# Nanobody variants against a gammaproteobacterial fimbrial chaperone

The starting design was a 120-residue nanobody (VHH), modelled against a fimbrial chaperone from Gammaproteobacteria.

Target sequence: MYLRTIAANVFLITTCFMSQSNAAIQAQASRVIYDASAKAATLSLKNNADKPYMVQSWLEAGKTTNGDTKVPFVVTPPLVKIEPQKESTLRFIYSGTGLATDRESQFWINIQEIPPKPEEENILQLAVRTKIKLFYRPKQVNVQLEDAIKKVRWSVQGNSLKLENNSPLFITIGDLRLGSQTGPITQMQVDMVAPYESITVLSNLPANTKTIAYTYLNEYGGNIEMPPVQLD

Starting nanobody: QVQLVESGGALVQPGGSLRLSCAASGFTGKTLLDSWYRQAPGKEREWVAAILASNGSISYEDSVKGRFTISRDDARNTVYLQMNSLKPEDTAVYYCARAVLERGLLYWYWGQGTQVTVSS

Numbering runs sequentially along each chain and follows no antibody scheme. Every structure was predicted and every effect computed by comparing modelled interfaces; nothing was measured.

The nanobody lay across strands and loops of the target. On the strands, CDR1 residues Leu32 and Leu33 met target Ile114, while Leu33, Leu52 and Ser59 gathered around target Leu79. Nanobody Ser54 hydrogen-bonded to target Gln56. From the framework, Trp47 rested against target Met54 and Lys81, and Glu61 formed a salt bridge with that lysine.

CDR3 held the loops. Its Gly104 and Leu106 paired backbone to backbone with target Ala127 and Gln125, respectively, and its Trp108 lay along target Pro115 to Lys117. Each step edited the best design so far, called the template, and was compared with it.

## Step 1: Leu105→Glu

Leu105→Glu in CDR3 was computed to be unfavorable. The leucine had rested against target Leu124, and the glutamate variant could not be placed with confidence. A charged carboxylate was probably a poor partner for that nonpolar side chain. The starting design remained the template.

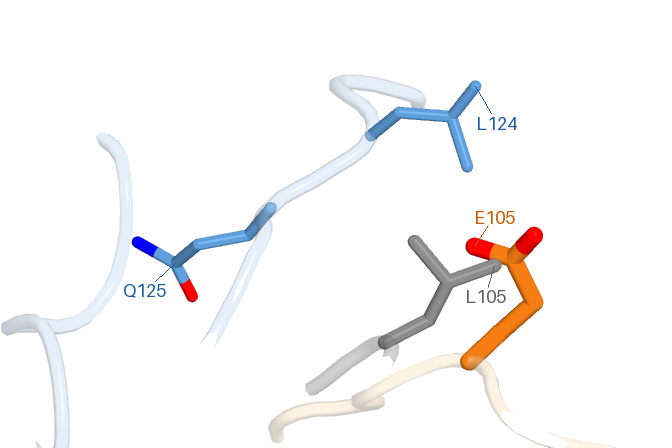
Leu105→Glu near target Leu124 and Gln125, with the variant laid onto the earlier pose, the old side chain gray, the new one orange and target residues blue. Here and below, any dashes link polar atoms that lie close in one sampled model; the discussion ignores those that don't recur across predictions.

## Step 2: Ser57→Ala + Tyr107→Lys

Ser57→Ala + Tyr107→Lys brought a large predicted gain. In CDR2, Ala57 sat against target Pro78, as the serine had. In CDR3, Tyr107 had made no consistent contact, whereas Lys107 reached target Asn122 and Leu124.

Lysine can lay its hydrocarbon stem against a leucine while its charged tip stays near polar groups or water. That made it a plausible contributor, but neither edit was tried alone, so the credit could not be divided. Both entered the template.

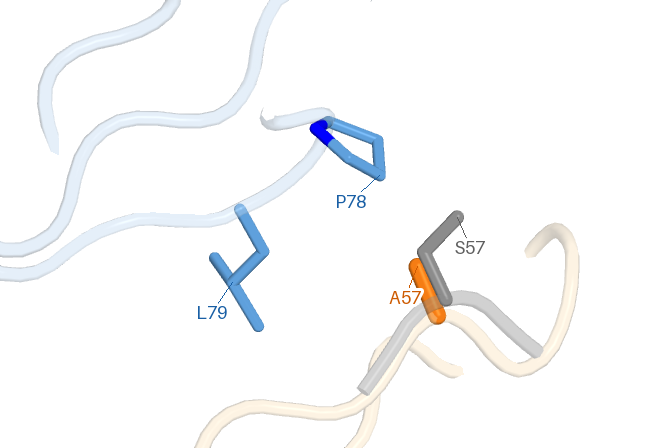
Ser57→Ala beside target Pro78 and Leu79.

## Step 3: Asp34→Met

With Asp34→Met in CDR1, the nanobody was less likely to bind, by the model. Neither side chain steadily engaged the target, but contacts shifted elsewhere. Nanobody Leu33 picked up target Met54, and Leu105 picked up target Leu124. Meanwhile Leu32 left target Ile114, and Gly104 lost its backbone hydrogen bond to target Ala127. The edit may have indirectly changed how the loops sat, and it was dropped.

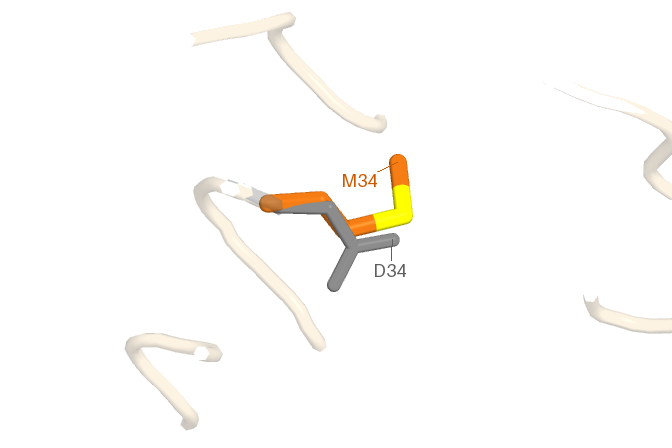
Asp34→Met, with no target residue close enough to draw.

## Step 4: Leu106→Phe

The modelled interface deteriorated sharply with Leu106→Phe. This CDR3 leucine had nestled against target Pro115 and Ala127 while its backbone bonded to target Gln125. With phenylalanine, no reliable pose emerged. The side chain was still hydrophobic, which suggested that the broad, rigid ring had an unsuitable shape. The template kept Leu106.

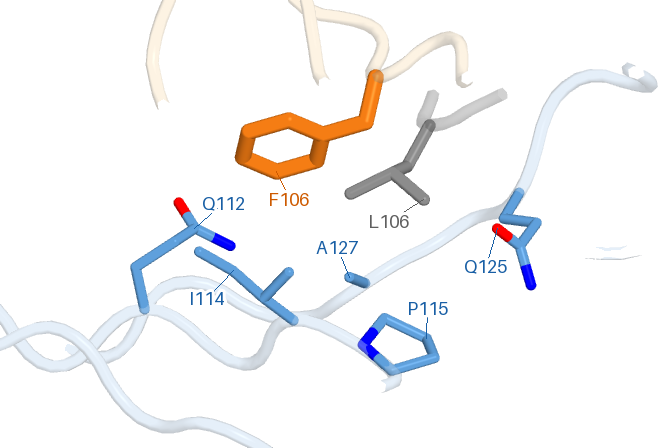
Leu106→Phe among target Gln112, Ile114, Pro115, Gln125 and Ala127.

## Step 5: Ile58→Phe

Ile58→Phe in CDR2 gave a large predicted loss and was set aside. Both side chains only grazed target Leu79, so the contacts did not explain the result. One possibility was that the ring disturbed the nanobody's own packing between Ala57 and Ser59, which both faced the target.

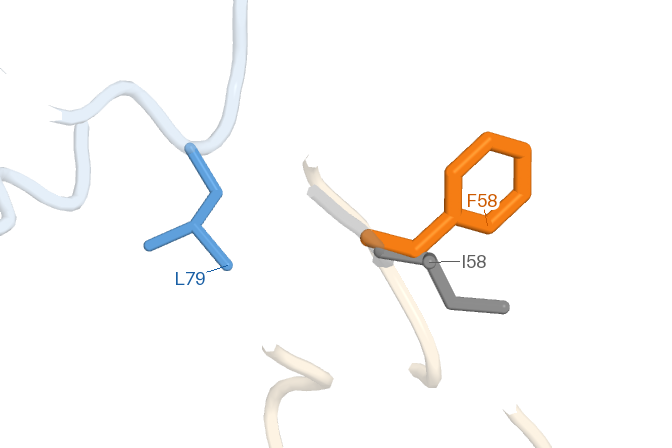
Ile58→Phe near target Leu79.

## Step 6: Leu106→Tyr

Leu106→Tyr was predicted to diminish binding greatly. Where leucine had fitted against target Pro115 and Ala127, tyrosine left the placement of the nanobody uncertain. The result echoed phenylalanine, and a hydroxyl on the ring evidently offered no rescue. The template was unchanged.

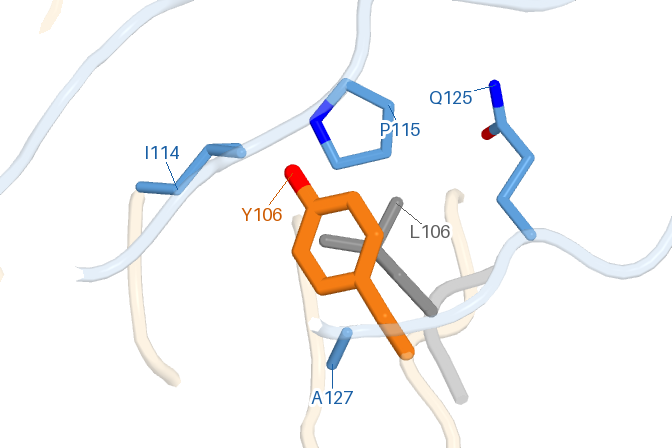
Leu106→Tyr with target Ile114, Pro115, Gln125 and Ala127.

## Step 7: Leu106→Ser

Leu106→Ser was computed to be strongly unfavorable, and leucine stayed. The variant had no dependable pose. Serine could in principle make the same backbone bond to target Gln125, but it was probably too short and polar to replace the packing against target Pro115 and Ala127. Excess bulk alone therefore could not account for the losses at this position.

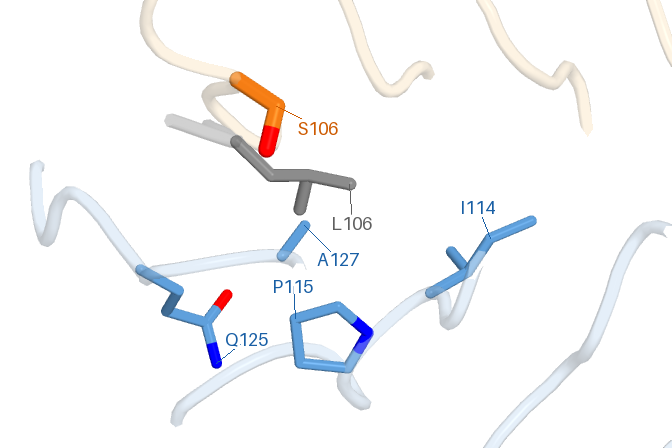
Leu106→Ser laid onto the earlier pose, with target Ile114, Pro115, Gln125 and Ala127.

## Step 8: Leu106→Ile

By the model, Leu106→Ile made the nanobody far less likely to bind. The leucine's fit against target Pro115 and Ala127 again gave way to an uncertain pose. Isoleucine matches leucine in size and is similarly hydrophobic, but it branches closer to the backbone. Taken with the aromatic and serine variants, this pointed to a need for leucine's particular shape beside the paired backbones. The edit was not kept.

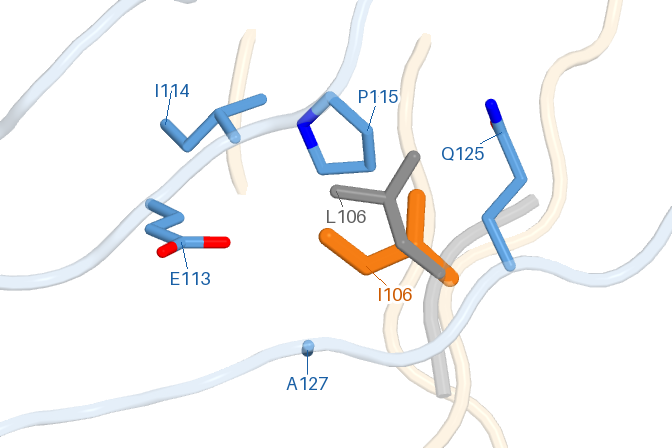
Leu106→Ile among target Glu113, Ile114, Pro115, Gln125 and Ala127.

## Step 9: Gly29→Phe

The modelled interface improved with Gly29→Phe in CDR1. Neither residue made a lasting contact with the target, so direct interactions offered no explanation. Replacing a flexible glycine may have steadied the loop carrying Leu32 and Leu33. Phe29 joined Ala57 and Lys107 in the template.

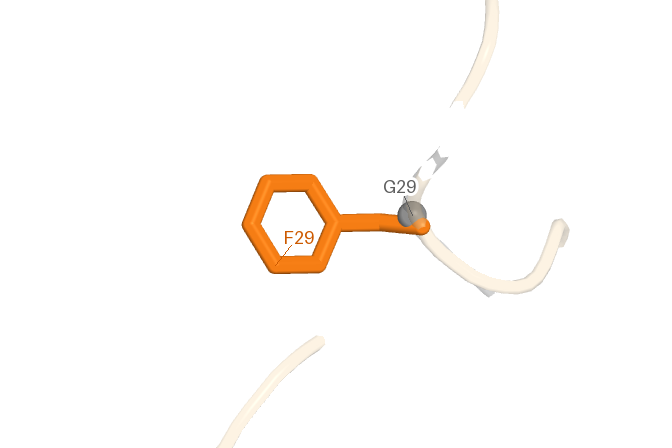
Gly29→Phe, with no target residue near enough to be shown.

## Step 10: Leu32→Val

A large predicted loss followed Leu32→Val in CDR1. The leucine had leaned on target Ile114, and the valine variant could not be positioned reliably. Valine is one carbon shorter and branches next to the backbone, so it may have lacked the reach for that contact. The template stayed as it was.

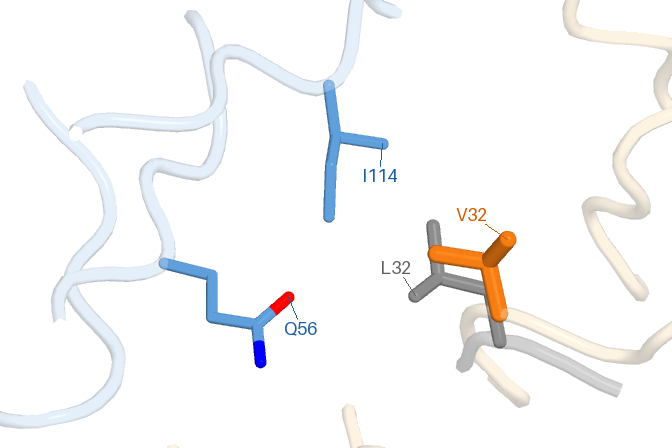
Leu32→Val near target Gln56 and Ile114.

## Step 11: Leu101→Glu + Leu106→Tyr

Leu101→Glu + Leu106→Tyr, both in CDR3, was predicted to diminish binding severely. Leu101 had lain against target Gln112, while Glu101 found no steady partner. Tyr106 preserved the leucine's contacts with target Ile114, Pro115 and Ala127 and the backbone bond to Gln125, and it added a hydrogen bond to target Gln112.

Elsewhere, nanobody Leu105 gained contact with target Leu124, but Leu33 lost target Leu79 and Gly104 lost its backbone bond to target Ala127. The additions apparently did not repay the losses. Tyr106 alone had fared badly on an earlier template, but the share due to Glu101 was unknown. Neither edit was carried forward.

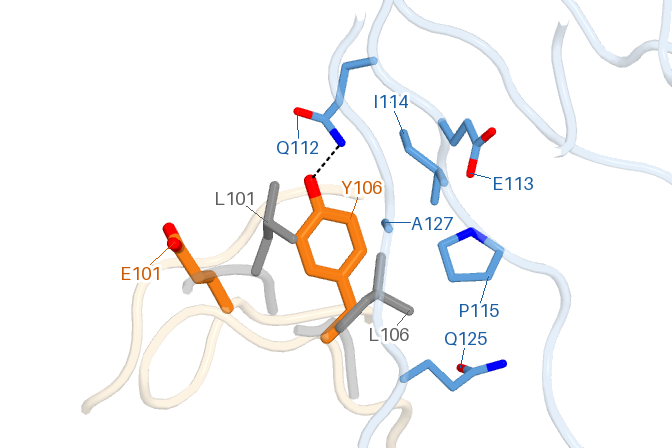
Leu101→Glu + Leu106→Tyr with target Gln112 to Pro115, Gln125 and Ala127.

## Step 12: Trp108→Glu

Trp108→Glu in CDR3 was computed to be highly unfavorable. The tryptophan had hydrogen-bonded to the backbone of target Pro115 and spread over Pro116, Lys117 and Pro118 in the same loop. The variant yielded no trustworthy pose. Glutamate has neither a broad ring nor a side-chain NH to donate to a backbone carbonyl, and the nearby target lysine apparently did not compensate. Trp108 was retained.

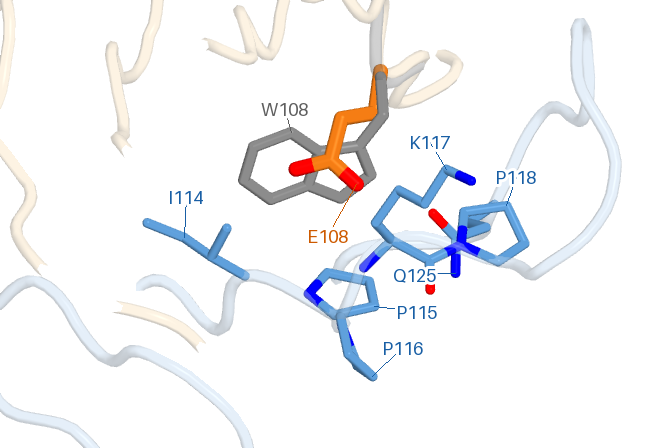
Trp108→Glu laid onto the earlier pose, with target Ile114 to Pro118 and Gln125.

## Step 13: Ser59→Trp

With Ser59→Trp in CDR2, the modelled interface deteriorated greatly. The serine had sat close against target Leu79, and the variant's position on the target was uncertain. There was probably no room for so large a ring where CDR2 met the target strand. The template kept Ser59.

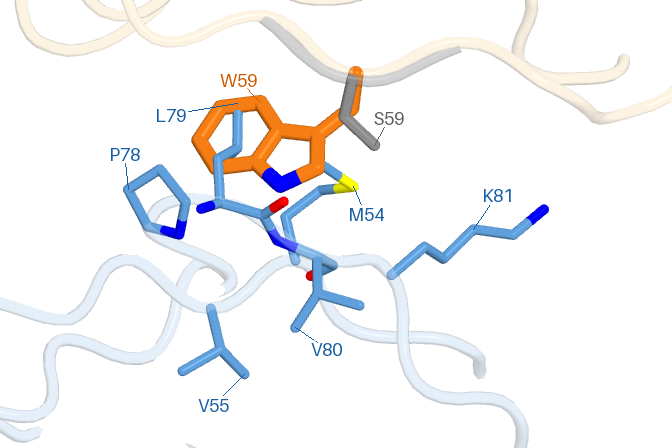
Ser59→Trp laid onto the earlier pose, with target Met54, Val55 and Pro78 to Lys81.

## Step 14: Leu32→Tyr

Leu32→Tyr in CDR1 was predicted to boost binding and entered the template. Tyrosine kept the leucine's contact with target Ile114, and it also lay against target Gln56 and hydrogen-bonded to it. A long side chain with a nonpolar ring and a polar tip appeared to suit this mixed surface, consistent with the loss seen for the shorter valine.

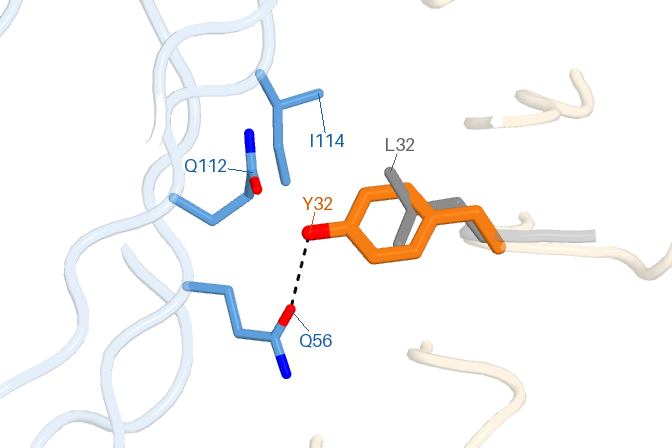
Leu32→Tyr with target Gln56, Gln112 and Ile114, the old nanobody laid onto the new pose.

## The resulting design

The best design of the series carried Gly29→Phe + Leu32→Tyr + Ser57→Ala + Tyr107→Lys. By the model, it was far more likely to bind than the starting design, and its interface was predicted with confidence.

Final nanobody: QVQLVESGGALVQPGGSLRLSCAASGFTFKTYLDSWYRQAPGKEREWVAAILASNGAISYEDSVKGRFTISRDDARNTVYLQMNSLKPEDTAVYYCARAVLERGLLKWYWGQGTQVTVSS

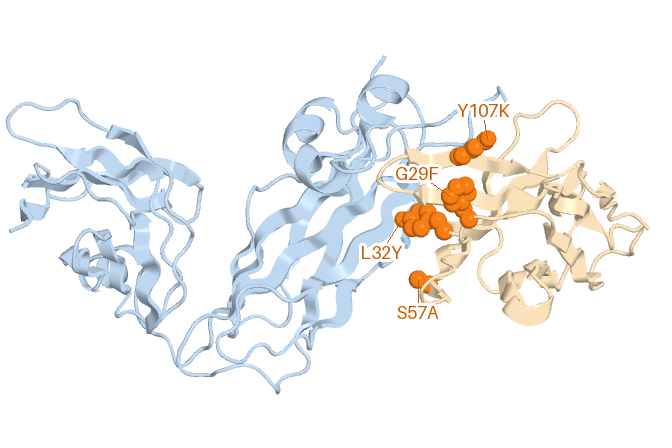
The whole final complex, with the target pale blue, the nanobody pale orange and the side chains that differ from the start as orange spheres.

## What this target wants from a binder

Along the target's loops, the predictions favored a CDR3 that paired its backbone with target Gln125 and Ala127. Leucine suited nanobody position 106 better than any replacement tried, and tryptophan at 108 supplied both a hydrogen bond and a flat surface for the target's proline-rich loop. Lys107, which finally hydrogen-bonded to target Asn122 and touched Leu124, was favored together with Ala57.

On the strands, the favored design offered tyrosine at 32 to bridge target Gln56 and Ile114, and a small residue at 59, where serine bonded to the backbone of target Leu79. Nanobody Leu33, Trp47 and Leu52 provided nonpolar packing and Glu61 paired with target Lys81, though these four were never varied.

The predictions argued against glutamate in place of nanobody Leu105 or Trp108, a shorter side chain at 32, a bulky one at 59, and reshaping Leu106. Positions with little or no contact also mattered: phenylalanine was favored at 29, whereas methionine at 34 and phenylalanine at 58 were predicted losses.